Substitutions in a nanobody against a Halothiobacillus zinc-binding domain protein

Target, the chemoreceptor zinc-binding domain-containing protein from Halothiobacillus: MTASHSTKAKTFDYDQFINEFEEVTYWHFAWYSQIMAALLFDQSKHIQGHHDCKFGQFLDRTEIPPELKTEFDAVRNLHKQMHESASALIASRNDSKEVEEEIFQEFSELQSLFAAACNALLRVAITRFAKQS

Starting nanobody, numbered sequentially along the chain: EVQLVESGGGLVQAGESLRLSCAASGSLSNILYSGWYRQPPGKQREGVAAILKDGITYYAESVKGRFAISKANAKNTVYLQMNSLRPEDTAVYYCKVFKNLRSYWGQGTQVTVSS

Here is the predicted structure of the unmutated complex.
């Protein structure tokens, strides 16, 4: 007997979003660490495009509500720039065998801004979820 | 190719306010982020505040609630409003713009806060 009906009239599942976002963020921080290790130890590293990593795939398939758009777009823009910067760093190192300190420091700062943007998005999503509860 | 000129620094007493300006030689409308950084005497340069293309702002914990970053795209200018200044805010303040995978820096403006 399954006459009871769960009314999921909400257009956006905040709980699912929050759980998935936390997971893909963890993998992207690990990706950052792998890039830094490759640069420090002069090792080859294939850089995935920003659409091909787990984080990018999540961004591409997620339809977000309007109240998250500003924070989500900031995360998307910073994520793309991190991949472009990583590709430029690895290519420059391969060509000259040297990594310019300024470019390396900028990549580190992009990671800091990316982490801050991810935290901001997560906090807005959690706040919206709590208000609906 | 982007030139930045900071202004608004000076000597003030603790508790007073200053407003820093950073005039850019080009449009700010497609810049990923811009920000303010400072280098206290004998210390490394540190981030103070950033403003993203989307208008979202971030602050170092030590200045949160006292400083406010903003921009006026029509004037190609980034601002830092600094309130409730403390002696530990004494530093050379630098403006930065990140555009086309490159950072552009100003030459810096001195802020000195006396007790």
């Amino acid at each position: 007997m399954t006459a009871s009906h769960s009314t999921k009239a909400k257009t956006f599942d905040y709980d699912q979003f929050i759980n998935e976002f936390e997971e893909v963020t963890y993998w992207h921080f690990a990706w950052y660490s792998q890039i830094m290790a490759a640069l420090l130890f002069d090792q080859s590293k294939h850089i995935q495009g920003h659409h091909d990593c787990k984080f990018g795939q999540f961004l591409d398939r997620t339809e977000i509500p309007p109240e998250l758009k500003t924070e989500f777009d900031a995360v998307r823009n910073l994520h793309k720039q991190m991949h472009e910067s990583a590709s430029a760093l690895i290519a420059s190192r391969n060509d000259s065998k040297e990594v310019e300190e300024e470019i390396f420091q900028e990549f580190s700062e992009l990671q800091s801004l990316f982490a801050a943007a991810c935290n901001a998005l997560l906090r807005v999503a959690i706040t919206r979820f709590a208000k609906q509860s | 190719e982007v030139q930045l000129v900071e202004s608004g620094g000076g000597l003030v007493q603790a508790g007073e306010s200053l407003r820093l300006s950073c005039a850019a030689s080009g449009s700010l409308s497609n810049i990923l982020y811009s920000g303010w950084y400072r280098q206290p005497p004998g210390k490394q340069r540190e981030g103070v505040a950033a403003i993203l293309k989307d208008g979202i702002t971030y602050y170092a914990e030590s200045v949160k609630g006292r400083f406010a970053i903003s921009k006026a795209n029509a004037k190609n200018t980034v601002y830092l409003q600094m309130n409730s200044l403390r002696p530990e805010d004494t530093a050379v303040y630098y403006c930065k713009v990140f555009k086309n995978l490159r950072s552009y820096w100003g030459q810096g403006t001195q802020v000195t806060v006396s007790s």

All structures and changes in binding described here are computed predictions, not measurements.

Step 1. Lysine in place of Tyr33, in the nanobody's CDR1, is computed to be unfavorable. In the starting design, which is the baseline, the tyrosine hydrogen-bonds to target Glu106 and packs against target Leu113. Lysine could in principle pair with the glutamate, but it has no ring to lay against the leucine, and the variant yields no reliable pose.

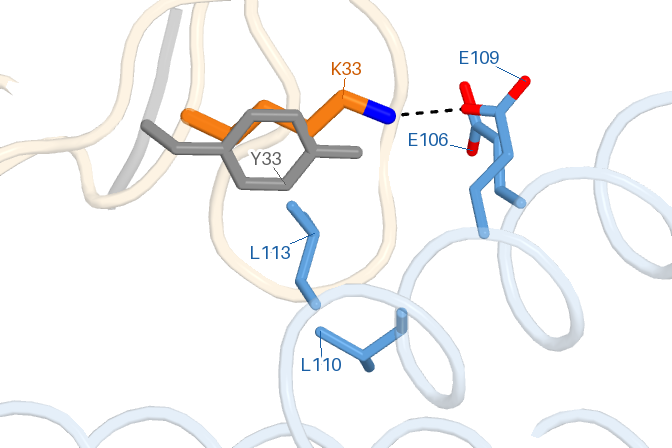
Lysine in place of Tyr33 near Glu106 and Leu113, with the old side chain in gray, the new one in orange and target residues in blue. Here and below, any dashes link polar atoms that lie close in one sampled model; the text goes by what most predictions agree on, which may be fewer bonds.

Step 2. Asparagine in place of Tyr33 gives a predicted loss, and the nanobody cannot be placed with confidence. The amide can still form hydrogen bonds, but it is probably too short and polar to serve both target Glu106 and Leu113 as the tyrosine does.

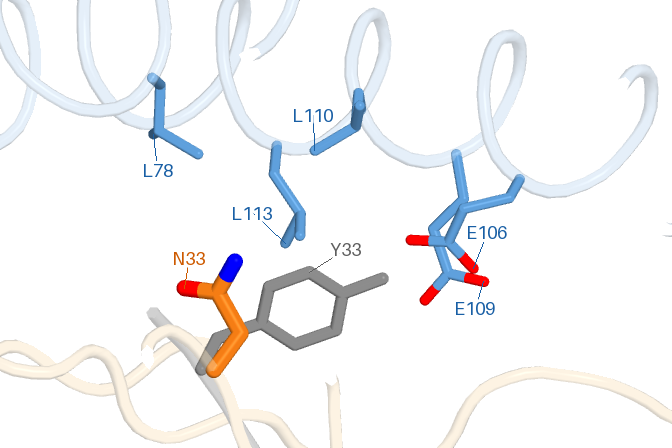
Asparagine in place of Tyr33, overlaid on the baseline pose near Glu106 and Leu113.

Step 3. Lysine in place of Leu101 and tryptophan in place of Ser103, both in CDR3, together underperform in silico. In the baseline, the leucine rests against target Glu84 and the serine hydrogen-bonds to target Glu106. The variant's binding mode is uncertain. Tryptophan may crowd a site suited to a small hydroxyl group, but its effect cannot be separated from that of the lysine.

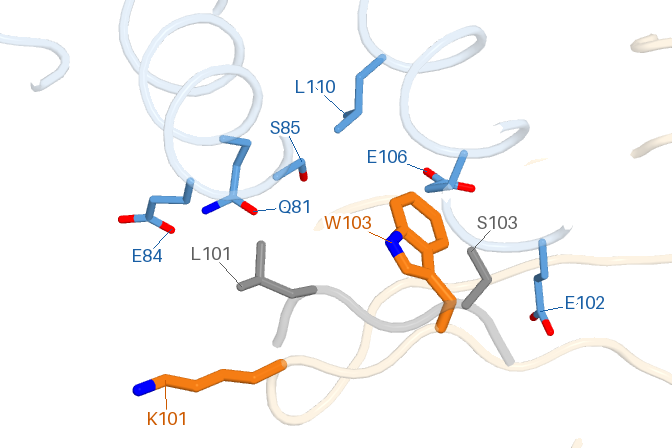
Lysine in place of Leu101 and tryptophan in place of Ser103, overlaid on the baseline pose near Glu84 and Glu106.

Step 4. Asparagine in place of Lys96, in CDR3, is unfavorable by computation. The lysine forms salt bridges with target Glu106 and Glu109, neighbors on one helix. A shorter, neutral side chain cannot offset their negative charge, which may be why no dependable pose emerges.

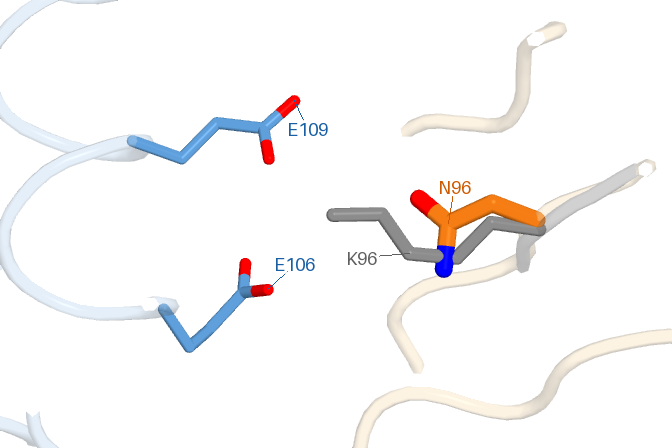
Asparagine in place of Lys96, overlaid on the baseline pose near Glu106 and Glu109.

Step 5. With glutamate in place of Tyr33, the result is a predicted loss. The complex is poorly defined, plausibly because an acid now faces target Glu106 and the ring that covered Leu113 is gone. Positive, neutral and negative replacements all fall short here, suggesting that tyrosine's combination of ring and hydroxyl matters more than charge.

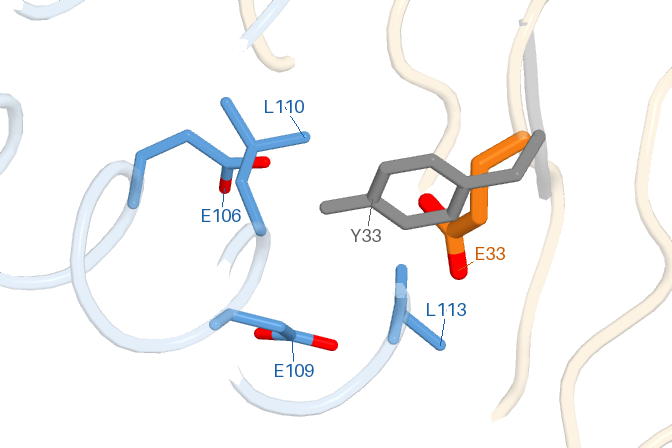
Glutamate in place of Tyr33, overlaid on the baseline pose near Glu106, Glu109 and Leu113.

Step 6. Histidine in place of Ile56, in CDR2, underperforms the baseline in silico. Isoleucine packs against target Thr70 and Glu71, whose side chains offer carbon surface despite their polar groups. A flat, polar imidazole may fit that surface less well than an aliphatic group, although the variant gives no trustworthy pose in which to check this.

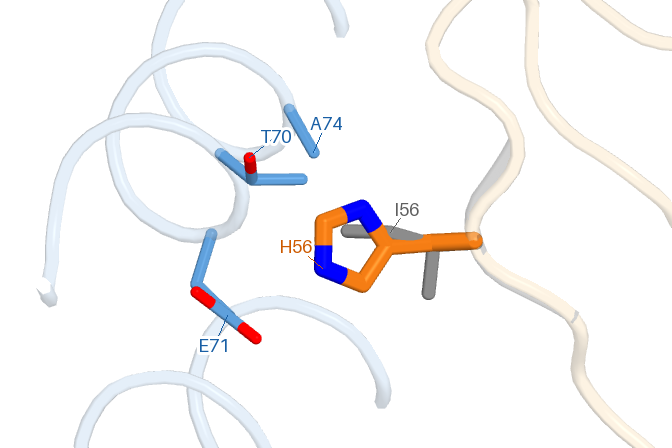
Histidine in place of Ile56, overlaid on the baseline pose near Thr70, Glu71 and Ala74.

Step 7. Glutamate in place of Tyr58, also in CDR2, is computed to be unfavorable and leaves the nanobody's placement unresolved. The tyrosine lies against target Ala116 and Ala117. Their methyl groups offer a carboxylate no partner, so burying the charge there would probably be costly.

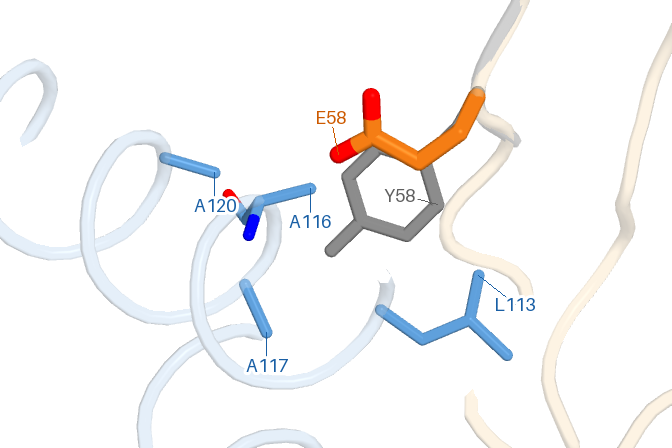
Glutamate in place of Tyr58, overlaid on the baseline pose near Leu113, Ala116 and Ala117.

Step 8. Leucine in place of Phe98, in CDR3, brings a predicted loss. The phenyl ring packs against target Glu106 and Leu110, and with leucine no convincing complex is obtained. Since both side chains are hydrophobic, the site appears to need the ring's size or flat shape as well.

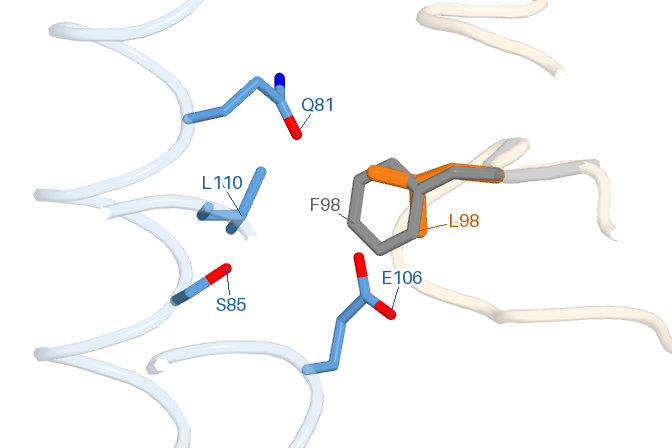
Leucine in place of Phe98, overlaid on the baseline pose near Glu106 and Leu110.

Step 9. Tyrosine in place of Ile56 underperforms in silico. The isoleucine's packing on target Thr70 and Glu71 gives way to a pose too uncertain to interpret. Taken with the histidine result, this suggests that rings bearing polar groups suit the position poorly.

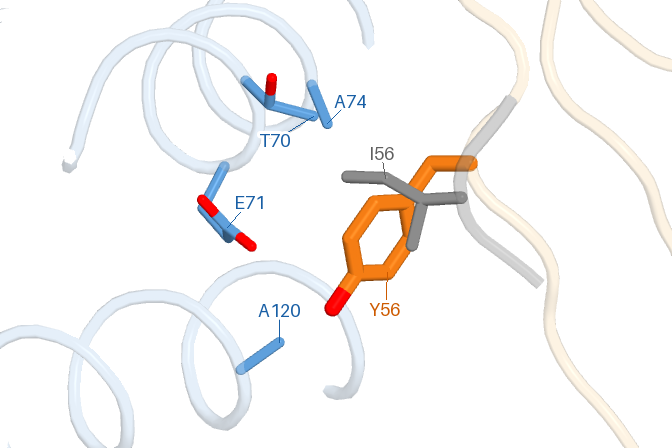
Tyrosine in place of Ile56, near Thr70, Glu71, Ala74 and Ala120.

Step 10. Valine in place of Ser103 is computed to be unfavorable, with no well-defined pose. Valine lacks the hydroxyl that serine offers to target Glu106 and adds nonpolar bulk beside a charged group. The tryptophan of step 3 removes the same hydroxyl, consistent with a useful hydrogen bond here. The starting design remains the baseline.

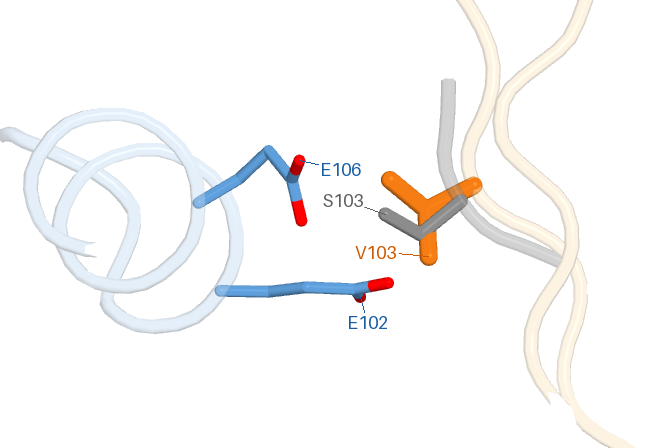
Valine in place of Ser103, overlaid on the baseline pose near Glu102 and Glu106.

Step 11. Valine in place of Leu32, in CDR1, produces a large predicted gain. Leucine touches target Asn77, Leu78 and Gln81, whereas valine touches only Gln81, so added contact does not explain the result. The shorter, β-branched side chain may let the loop sit more comfortably against this helix. The Val32 variant becomes the baseline.

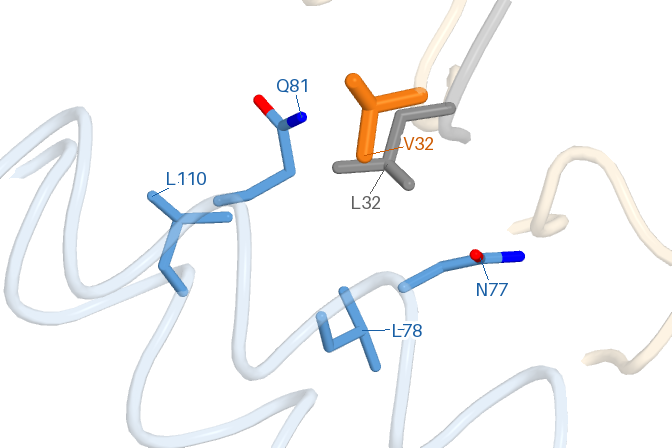
Valine in place of Leu32, near Asn77, Leu78 and Gln81.

Step 12. Lysine in place of Leu52, in CDR2, underperforms the baseline by a wide margin in silico. Leu52 packs against target Leu78, a simple hydrophobic pairing. Lysine would bring a charge onto that nonpolar surface, a likely reason that the variant has no reliable pose. Leu52 is kept.

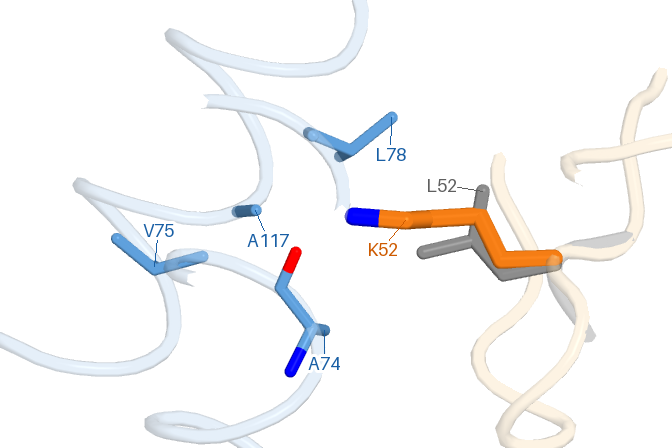
Lysine in place of Leu52, overlaid on the baseline pose near Ala74, Val75, Leu78 and Ala117.

Step 13. Glutamate in place of Asp54, in CDR2, is computed to be strongly favorable. Aspartate hydrogen-bonds to the backbone of target Ala74, while glutamate instead packs along Asp73 and Ala74. Elsewhere, nanobody Tyr58 loses its packing against target Ala117. The charge is unchanged, so the benefit probably comes from the extra methylene, which adds reach and carbon surface. Glu54 joins Val32 in the baseline.

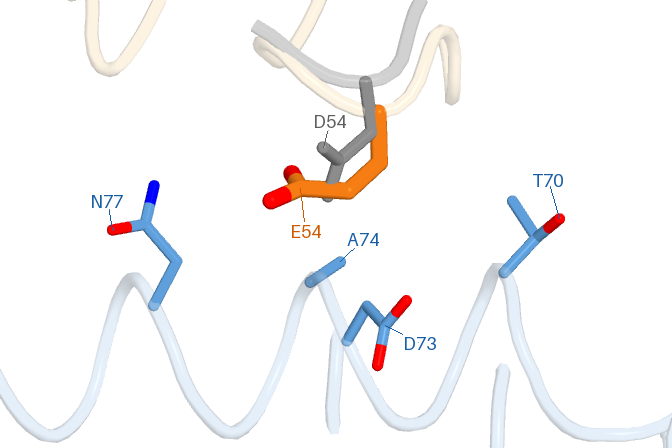
Glutamate in place of Asp54, near Asp73, Ala74 and Asn77.

Step 14. Leucine in place of Ile56 and leucine in place of Tyr58 together outperform the baseline in silico. Leu56 gives up target Thr70, keeps Glu71 and adds Ala74, Ala117 and Ala120, thereby spanning two helices. Leu58 retains the packing on target Leu113 and Ala116 that the tyrosine has in this baseline, but not its hydrogen bond to the Ala117 backbone. Nanobody Glu54 also acquires a hydrogen bond to target Asn77. Aliphatic side chains seem well matched to this alanine-rich surface, though neither substitution can be credited alone. Both are carried forward.

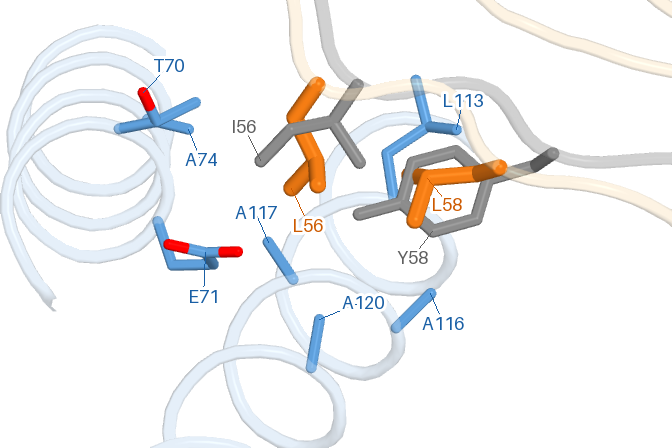
Leucines in place of Ile56 and Tyr58, near Glu71, Ala74, Leu113, Ala116, Ala117 and Ala120.

Step 15. Serine in place of Leu101 is computed to be essentially neutral. In the current baseline the leucine lies against target Glu84 and Ser85, whereas serine makes no lasting contact with the target. That packing therefore appears to contribute little. With no predicted gain from the change, Leu101 stays.

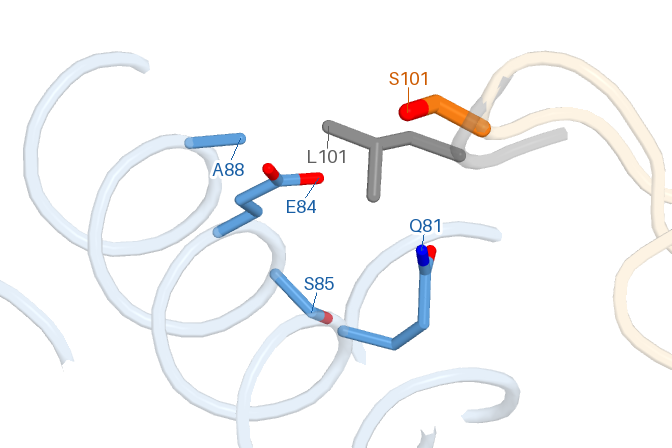
Serine in place of Leu101, near Gln81, Glu84 and Ser85.

Step 16. Serine in place of Val32, combined with valine in place of Phe98, gives a predicted loss. Ser32 trades packing on target Gln81 for a hydrogen bond to it. Val98 still touches target Glu106 but no longer reaches Leu110. The lost hydrophobic contact fits the leucine result in step 8, although the serine may also contribute. Neither substitution is retained.

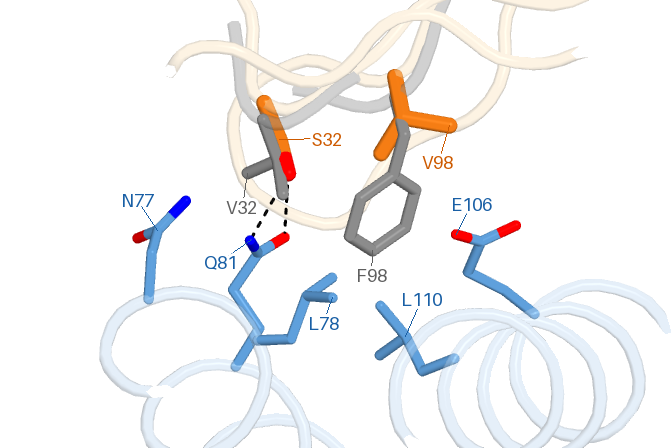
Serine in place of Val32 and valine in place of Phe98, near Gln81, Glu106 and Leu110.

Step 17. Valine in place of Leu58 performs about as well as the baseline in silico. It packs against the same target residues, Leu113 and Ala116, while nanobody Leu56 loses touch with target Ala74. The site seems to accept either size of aliphatic side chain. The baseline keeps Leu58.

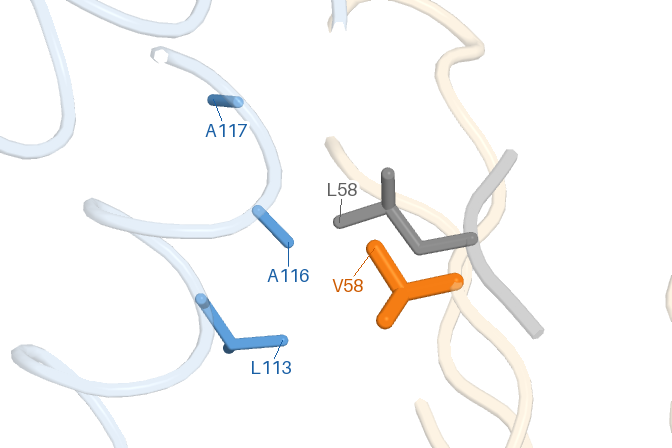
Valine in place of Leu58, near Leu113, Ala116 and Ala117.

Step 18. Lysine in place of Leu56 and aspartate in place of Lys96 are together computed to be strongly unfavorable. In the baseline, Leu56 sits among target Glu71, Ala74, Ala117 and Ala120, and Lys96 forms a salt bridge with target Glu106. The variant cannot be positioned with confidence. It would put a charge among the alanines and turn an attraction to Glu106 into a repulsion, and either or both could be responsible.

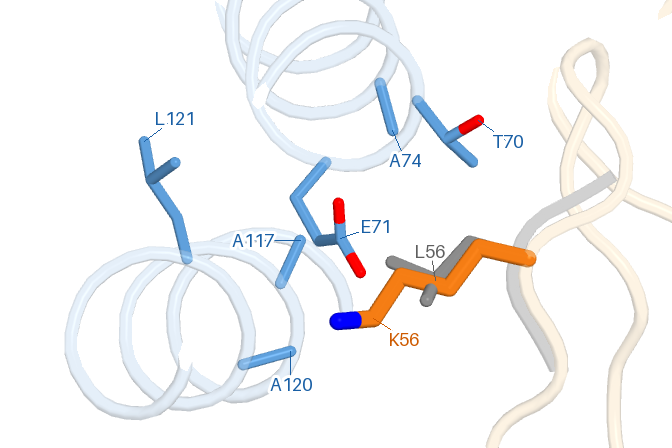
Lysine in place of Leu56, overlaid on the baseline pose near Glu71, Ala74, Ala117 and Ala120.

The best design overall is that of step 14, with valine in place of Leu32, glutamate in place of Asp54, and leucines in place of Ile56 and Tyr58. It far outperforms the starting design in silico, and its interface is modelled with confidence.

Final nanobody: EVQLVESGGGLVQAGESLRLSCAASGSLSNIVYSGWYRQPPGKQREGVAAILKEGLTLYAESVKGRFAISKANAKNTVYLQMNSLRPEDTAVYYCKVFKNLRSYWGQGTQVTVSS

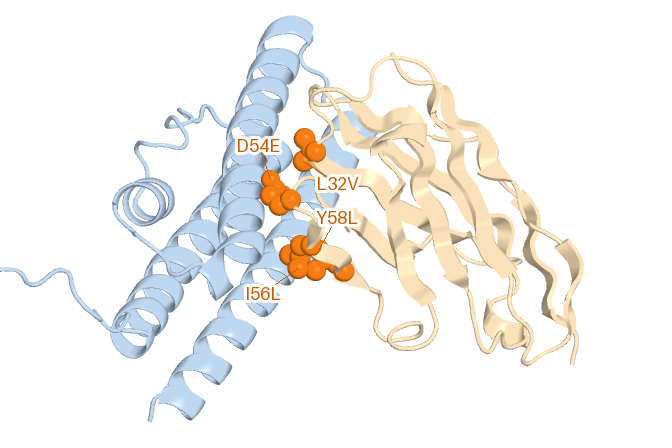
The whole final complex, with the target in pale blue, the nanobody in pale orange and the side chains that differ from the start as orange spheres.

The predictions favor a binder that meets an acidic patch and an adjoining nonpolar surface on the target's helices. At the patch, target Glu106 is the main partner, taking a salt bridge from nanobody Lys96 and hydrogen bonds from Tyr33 and Ser103. Framework Tyr37, which is not varied, hydrogen-bonds to target Glu109. The preferred side chains are a positive one at 96, a small hydroxyl-bearing one at 103, and aromatic rings at 33 and 98 to cover target Leu113 and Leu110.

On the nonpolar surface, formed by target Ala74, Leu78, Leu113, Ala116, Ala117 and Ala120, the predictions favor aliphatic residues: leucine at nanobody positions 52 and 56, and leucine or valine at 58. The largest predicted gains come from changes of a single carbon, the shorter valine at 32 against target Gln81 and the longer glutamate at 54 beside target Asp73, Ala74 and Asn77. Nanobody position 101 tolerates either leucine or serine.

The predictions weigh against charges on the nonpolar surface, histidine or tyrosine at 56, loss of the ring at 33 or 98, and removal of the charge or hydroxyl groups that engage target Glu106.